The target was a bacterial ChsH2 C-terminal OB-fold domain-containing protein, with the sequence: MDNQKLIEMLPPVTDANRAFWEGTLAGELRLQYGDSGRPRYPESPVDPVTLGEDFTWRAASGRATLWSWIVMHQKYFPAFADEIPYLVAFVQLEEGPYLMTTLVDPPEHLECGMPLEVVFERVGEDRAIPKFKVVPA

The starting design was a 66-residue minibinder: GFNIFEQMYIAFYIADEILERDGSFYSEDVEGSESFVERREEIFELLDYYSEEYREEAEKIVEELR

Predicted complex (target, then binder):
Amino acid sequence: MDNQKLIEMLPPVTDANRAFWEGTLAGELRLQYGDSGRPRYPESPVDPVTLGEDFTWRAASGRATLWSWIVMHQKYFPAFADEIPYLVAFVQLEEGPYLMTTLVDPPEHLECGMPLEVVFERVGEDRAIPKFKVVPA
Amino acid sequence: GFNIFEQMYIAFYIADEILERDGSFYSEDVEGSESFVERREEIFELLDYYSEEYREEAEKIVEELR
């Protein structure tokens, strides 16, 4: 896979999301915390409970559970052209928020609730993608 | 075009469209987990913030399969 093409398909880095992407390079999955104390993902200008605009970034544990998934058998998107069939996973972070991503080296049998931990796959010099692996027994 | 994470969201909408049209996921196009079927409404409530754009794209893709 061409890293330059993958870089071009990543979301742009903005003032609003820079800390998140810096986190992935540092091996941290960062979440925003507003006045409610509830973490949120993706970034948002306001706390969903209080509507306040103040926030901090904090590193999540990196632990999650497998909440739902699908397996795609057709080439619908260029990012996945060499990956058919490919798995798209909806995971719930230990802290509460949900994340859409994929699994690294998934076992043949998957089950809802399996424990996961984050892994960061480097893309070029300045980005990494959060993905998850099933926690080994 | 859509970035890689948006493509993953759209993939869930593609699966939803196939389930709606066929009543199941046993096709060469998509395999859905049992949890996807069981949690369908909850999944799409969580995804709703950008749902119109992604659902429209998924509908277009699924129509081209037919």

The binder's first helix lay across a largely hydrophobic target surface that included Phe77, Phe80, Val88, Phe90 and Met100. A short binder strand and its flanking loops paired with the backbone of target Trp69, Val71 and His73. The second helix ran past target Trp67, and the third reached the target loop carrying Tyr76. All structures and binding outcomes were computed, and none was tested by measurement. Each candidate was built on the baseline, the best design up to that point.

## Candidate 1

The Leu46→Gly variant was predicted to bind on par with the baseline. Leucine in the second helix had rested against target Trp67, Phe90 and Tyr98, whereas glycine made no lasting contact. This packing appeared dispensable, but with no gain, the baseline stood.

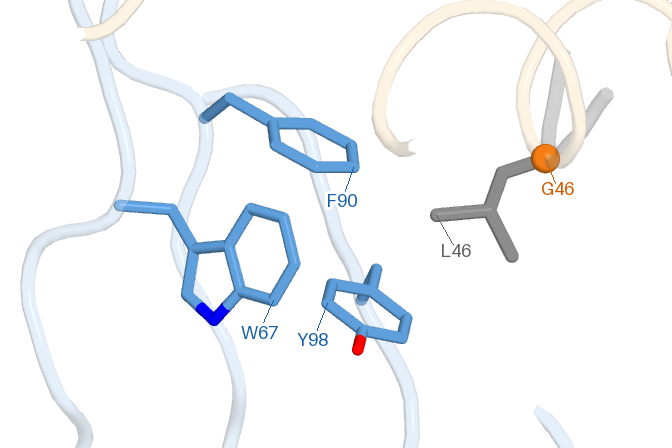
Leu46→Gly is shown with the old side chain in gray, the new in orange, and target Trp67, Phe90 and Tyr98 in blue. Dashes in these pictures mark polar contacts in a single prediction; the text follows the consensus of the predictions, so the two can differ.

## Candidate 2

Asn3→Asp + Tyr9→His + Glu28→Arg + Phe36→Leu made no appreciable difference to computed binding. Binder positions 3, 9 and 36 still met target Pro11, Met100 and Ile70, respectively, and position 28 remained marginal. The backbone hydrogen bond from position 36 to target Ser68 disappeared without evident net cost.

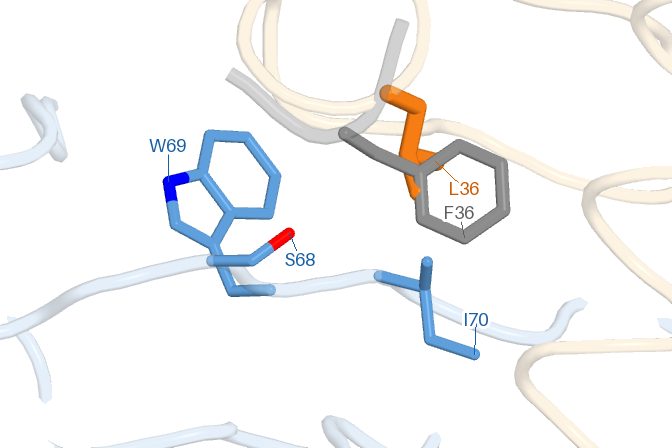
Phe36→Leu is shown beside target Ser68, Trp69 and Ile70.

## Candidate 3

Once Asp29→Gln was introduced, the modelled binder became neither tighter nor weaker. This loop residue lost its hydrogen bond and packing with target Gln74 but kept its backbone pairing with target His73, suggesting that the aspartate side chain contributed little.

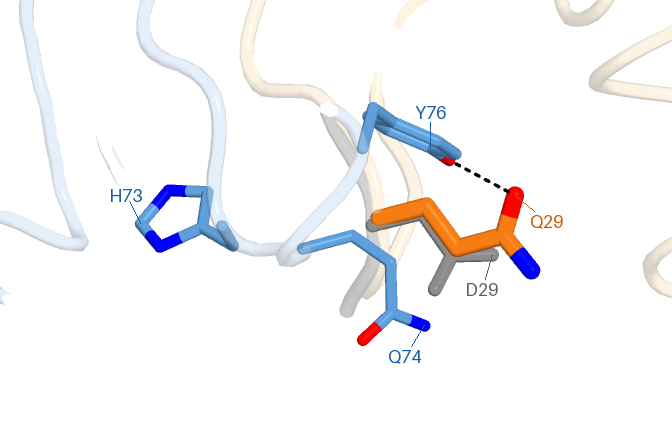
Asp29→Gln is shown with target His73, Gln74 and Tyr76.

## Candidate 4

The Ile43→Asn variant was expected to match the baseline in affinity. In the second helix, nonpolar contact with target Trp67 gave way to hydrogen bonds with target Trp67 and Ser68. These may only have repaid the lost packing and the cost of removing water from an amide.

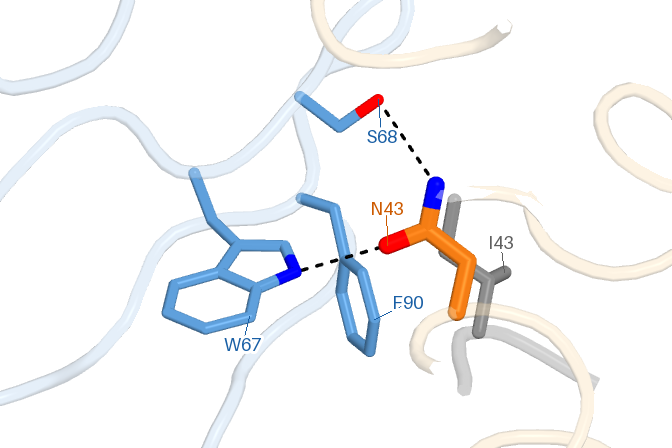
Ile43→Asn is shown near target Trp67, Ser68 and Phe90.

## Candidate 5

Asp29→His left predicted binding about the same. Histidine preserved the backbone pairing with target His73 and the packing against target Gln74, while the side-chain hydrogen bond moved to target Tyr76. As with glutamine, the identity of this side chain seemed to matter little.

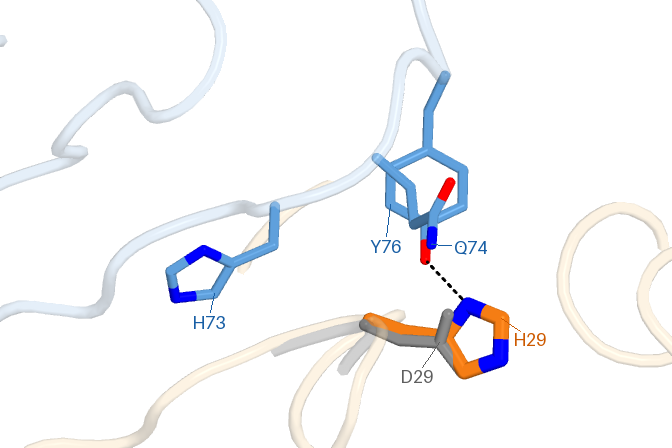
Asp29→His is shown with target His73, Gln74 and Tyr76.

## Candidate 6

With Ile43→Phe in place, the binder was computed to be no tighter and no weaker. The ring extended contact from target Trp67 to Ser68 and Phe90, but binder Ser35 lost its packing against target Ser68, and binder Arg39 its hydrogen bond to the target Trp67 backbone. Gains and losses may have cancelled.

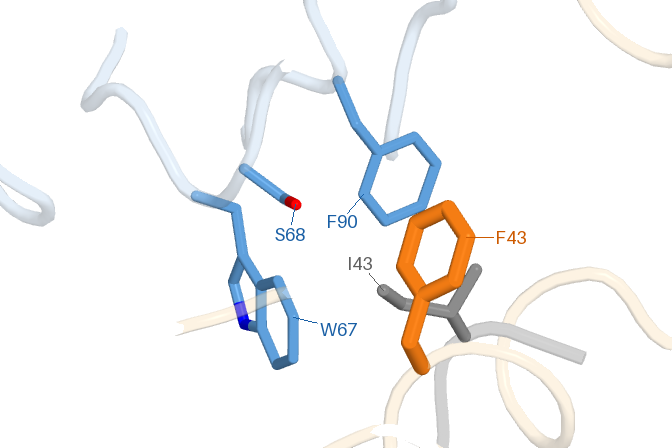
Ile43→Phe is shown near target Trp67, Ser68 and Phe90.

## Candidate 7

The Ile4→Leu + Phe12→Met + Ser35→Trp + Leu65→Ile variant was predicted to bind more weakly than the baseline. Binder position 4 lost target Leu6 and Ala79, and Met12 failed to reach target Ser68, Trp69 and Phe90 as the ring had. Binder Trp35 gave up serine's hydrogen bonds to target Trp67 and Ser68, while Ile65 still met target Tyr76. Any of these losses could have contributed, and the set was discarded.

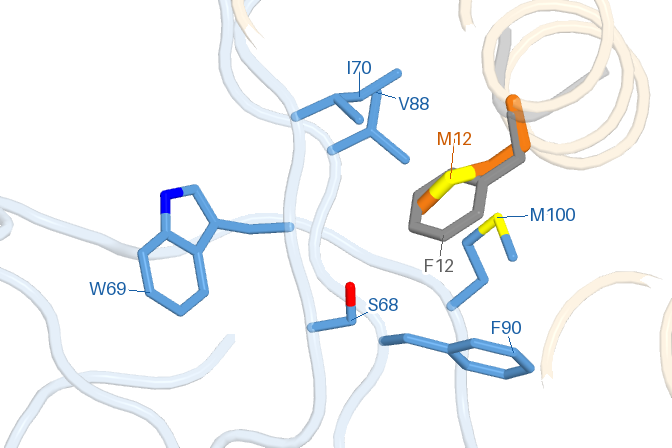
Phe12→Met is shown among target Ser68, Trp69, Ile70, Val88, Phe90 and Met100.

## Candidate 8

Arg39→Ala had essentially no effect on modelled binding. The second-helix arginine had lain against target Trp67 and hydrogen-bonded to its backbone, and alanine did neither. As at binder position 46, an individual contact with this tryptophan appeared expendable.

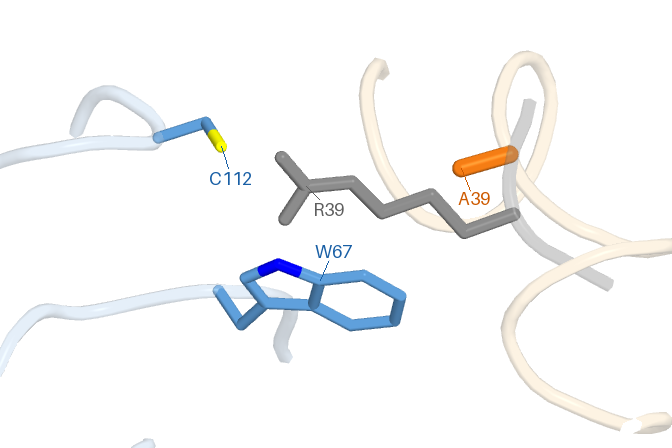
Arg39→Ala is shown beside target Trp67 and Cys112.

## Candidate 9

Once Gln7→Leu was introduced, the design became a tighter binder in the prediction. Glutamine in the first helix had touched target Phe77, whereas leucine met both Phe77 and Phe80, plausibly because a nonpolar side chain suited these rings. Binder Ala11 also gained target Phe77, although binder Met8 lost target Phe80. This candidate became the baseline.

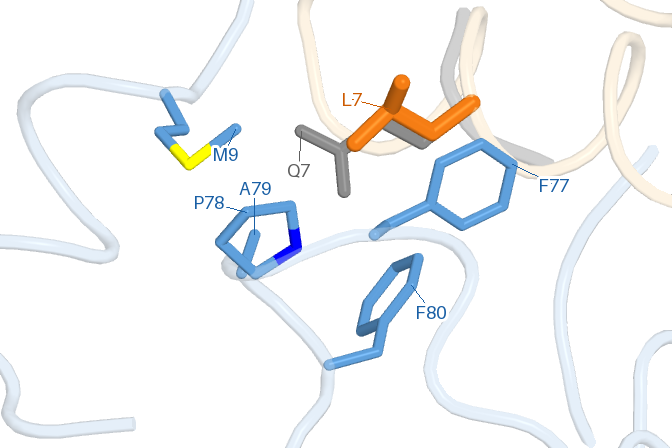
Gln7→Leu is shown with target Met9, Phe77 and Phe80.

## Candidate 10

The Arg39→Trp variant was expected to bind about as well as the new baseline, which was retained. Arginine's packing against target Trp67 was lost, and the indole found no stable partner. Together with the alanine result, this suggested that binder position 39 carried little of the interface.

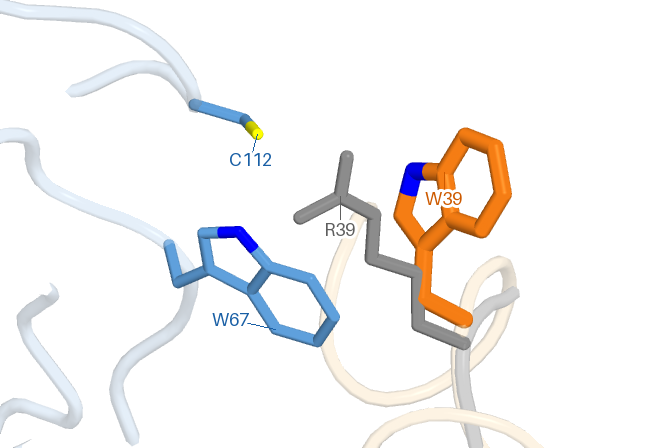
Arg39→Trp is shown beside target Trp67 and Cys112.

## Candidate 11

Ile18→Pro made predicted binding far worse. Contact with target Tyr76 vanished and the binder shifted on the target, separating binder Phe12 from target Ser68 and Trp69, and binder Ile14 from target Phe77. Proline lacks the amide hydrogen needed for helical hydrogen bonding, so it probably distorted the first helix.

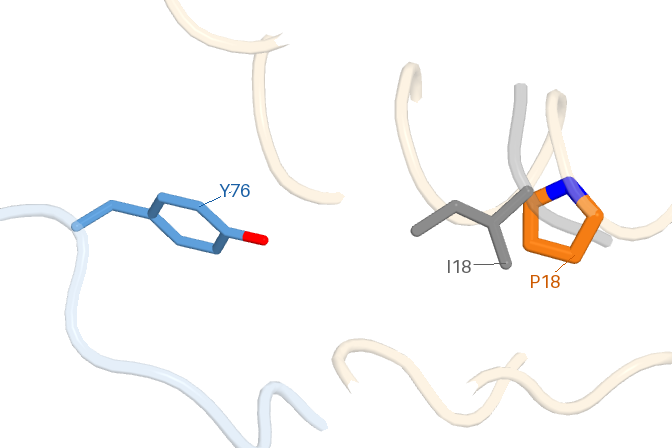
Ile18→Pro is shown next to target Tyr76.

## Candidate 12

With Leu65→Phe, the binder was computed to bind more tightly. Leucine near the end of the third helix had reached only target Tyr76, whereas phenylalanine also lay against target Gln74 and Lys75. The broad ring presumably covered this loop more fully, and binder Ile43 also gained contact with target Phe90. The change joined Leu7 in the baseline.

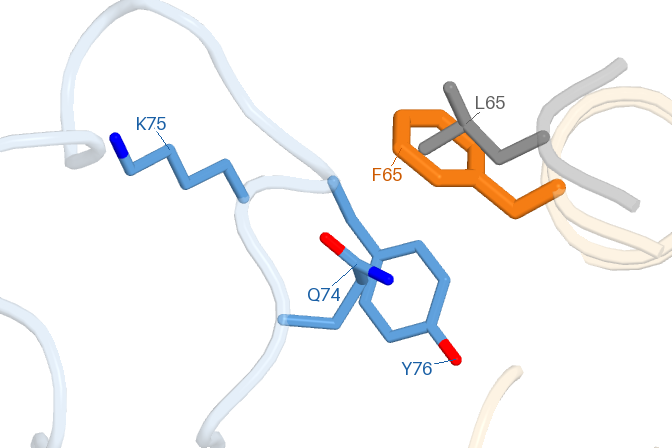
Leu65→Phe is shown against target Gln74, Lys75 and Tyr76.

## Candidate 13

The Ile10→Thr variant was predicted to show weaker binding than the baseline. Both residues touched target Phe77, but the smaller, polar threonine was probably a poorer partner for the ring. Other first-helix contacts also changed, including the loss of that between binder Phe5 and target Ile129.

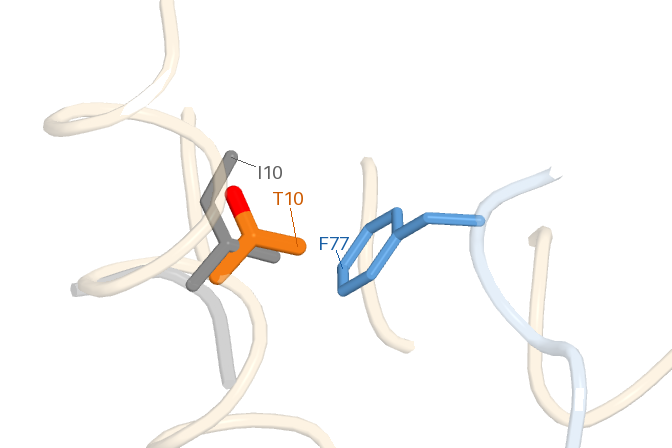
Ile10→Thr is shown next to target Phe77.

## Candidate 14

Met8→Ser + Glu31→Asp + Ser35→Gly + Tyr50→Phe worsened computed binding. Binder Ser8 kept target Met100 but lost Val88 and Thr101, and binder Asp31 no longer reached target His73. Glycine removed the hydrogen bonds to target Trp67 and Ser68, while binder position 50 lost only a glancing contact with target Tyr41. Backbone pairing between binder Ser33 and target Trp69 also lapsed. No single change could be assigned the blame.

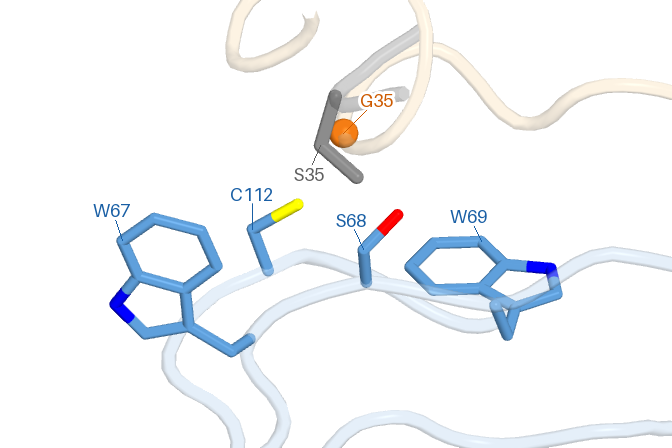
Ser35→Gly is shown with target Trp67, Ser68, Trp69 and Cys112.

## Candidate 15

Once Ile14→Leu was introduced, modelled binding became far weaker. Leucine still met target Tyr76 and Phe77, and the only contact lost was between binder Ala11 and target Met72. The contacts did not explain so large a decline, although isoleucine's branching may have fitted this first-helix position better.

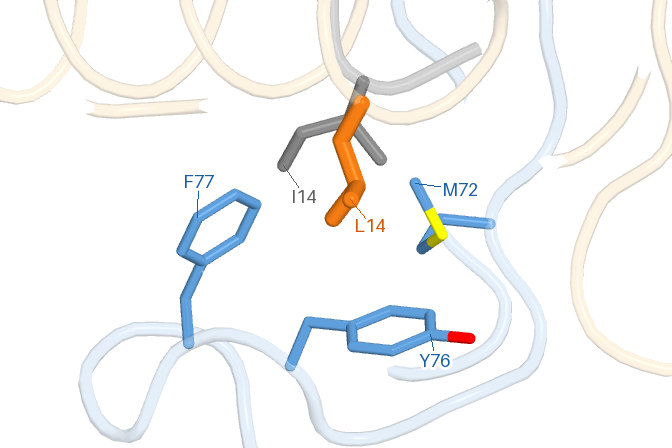
Ile14→Leu is shown among target Met72, Tyr76 and Phe77.

## Candidate 16

The Phe65→Lys variant was expected to bind more weakly than the baseline. Lysine kept contact with target Gln74 and Tyr76 but lost Lys75. A flexible, positive side chain near that target lysine was plausibly a poor substitute for a flat ring, and phenylalanine was retained.

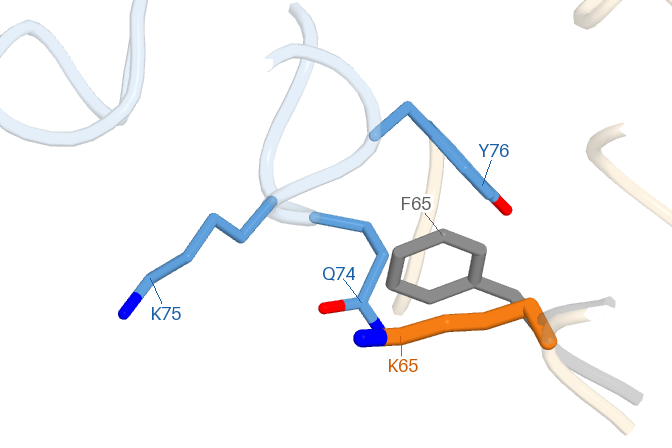
Phe65→Lys is shown against target Gln74, Lys75 and Tyr76.

## Candidate 17

Leu7→Gln + Phe12→Tyr + Tyr26→Asn + Leu46→Ala improved predicted binding, and the set was carried forward. Binder Tyr12 preserved the ring's packing against target Trp69, Ile70, Val88, Phe90 and Met100, and added hydrogen bonds to the target Ser68 side chain and the backbone of Ser68 and Trp69. The restored binder Gln7 now touched both target Phe77 and Phe80, as leucine had. Binder position 26 had no steady contact before or after, and Ala46 kept only target Tyr98. The tyrosine hydroxyl offered a plausible explanation, but no candidate isolated it.

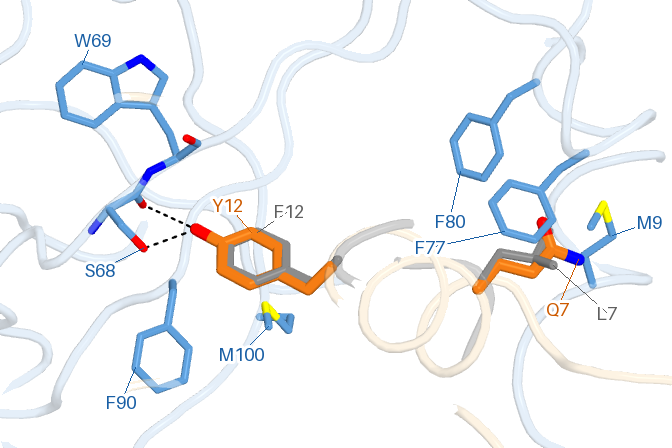
Phe12→Tyr and Leu7→Gln are shown with target Ser68, Trp69, Phe77, Phe80, Phe90 and Met100.

## The resulting design

Candidate 17 was the best design overall and was predicted to bind far better than the start, from which it differed by Phe12→Tyr + Tyr26→Asn + Leu46→Ala + Leu65→Phe.

Its sequence was: GFNIFEQMYIAYYIADEILERDGSFNSEDVEGSESFVERREEIFEALDYYSEEYREEAEKIVEEFR

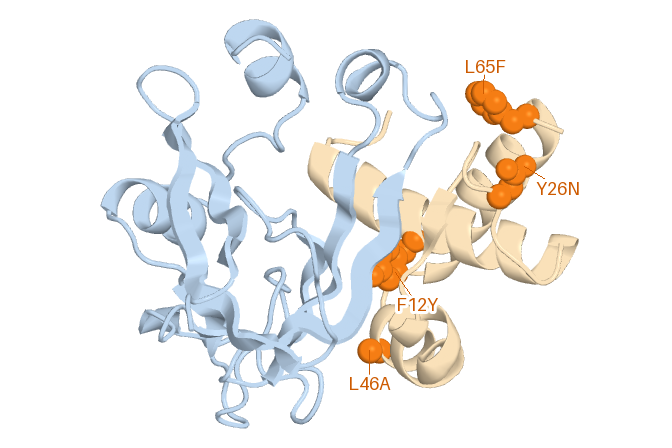
The final complex is shown with the target in pale blue, the binder in pale orange, and side chains differing from the start as orange spheres.

The predictions favored an intact first helix presenting nonpolar side chains to target Tyr76 and Phe77, with isoleucine at binder positions 10, 14 and 18. They also favored phenylalanine at position 65, covering target Gln74 to Tyr76. Leucine at position 7 helped on its own, although the best design carried glutamine. Evidence from combined changes was less direct, but pointed to an aromatic ring at position 12, possibly best as tyrosine bonding to target Ser68 and Trp69. It also supported keeping binder Ile4 and Met8 for packing, and Glu31 and Ser35 for hydrogen bonds along the target's strand edge.

Binder positions 29, 39, 43 and 46 tolerated varied side chains without gain. The changes the predictions most disfavored were proline at 18 and even the conservative leucine at 14, followed by a small polar residue at 10 and lysine at 65.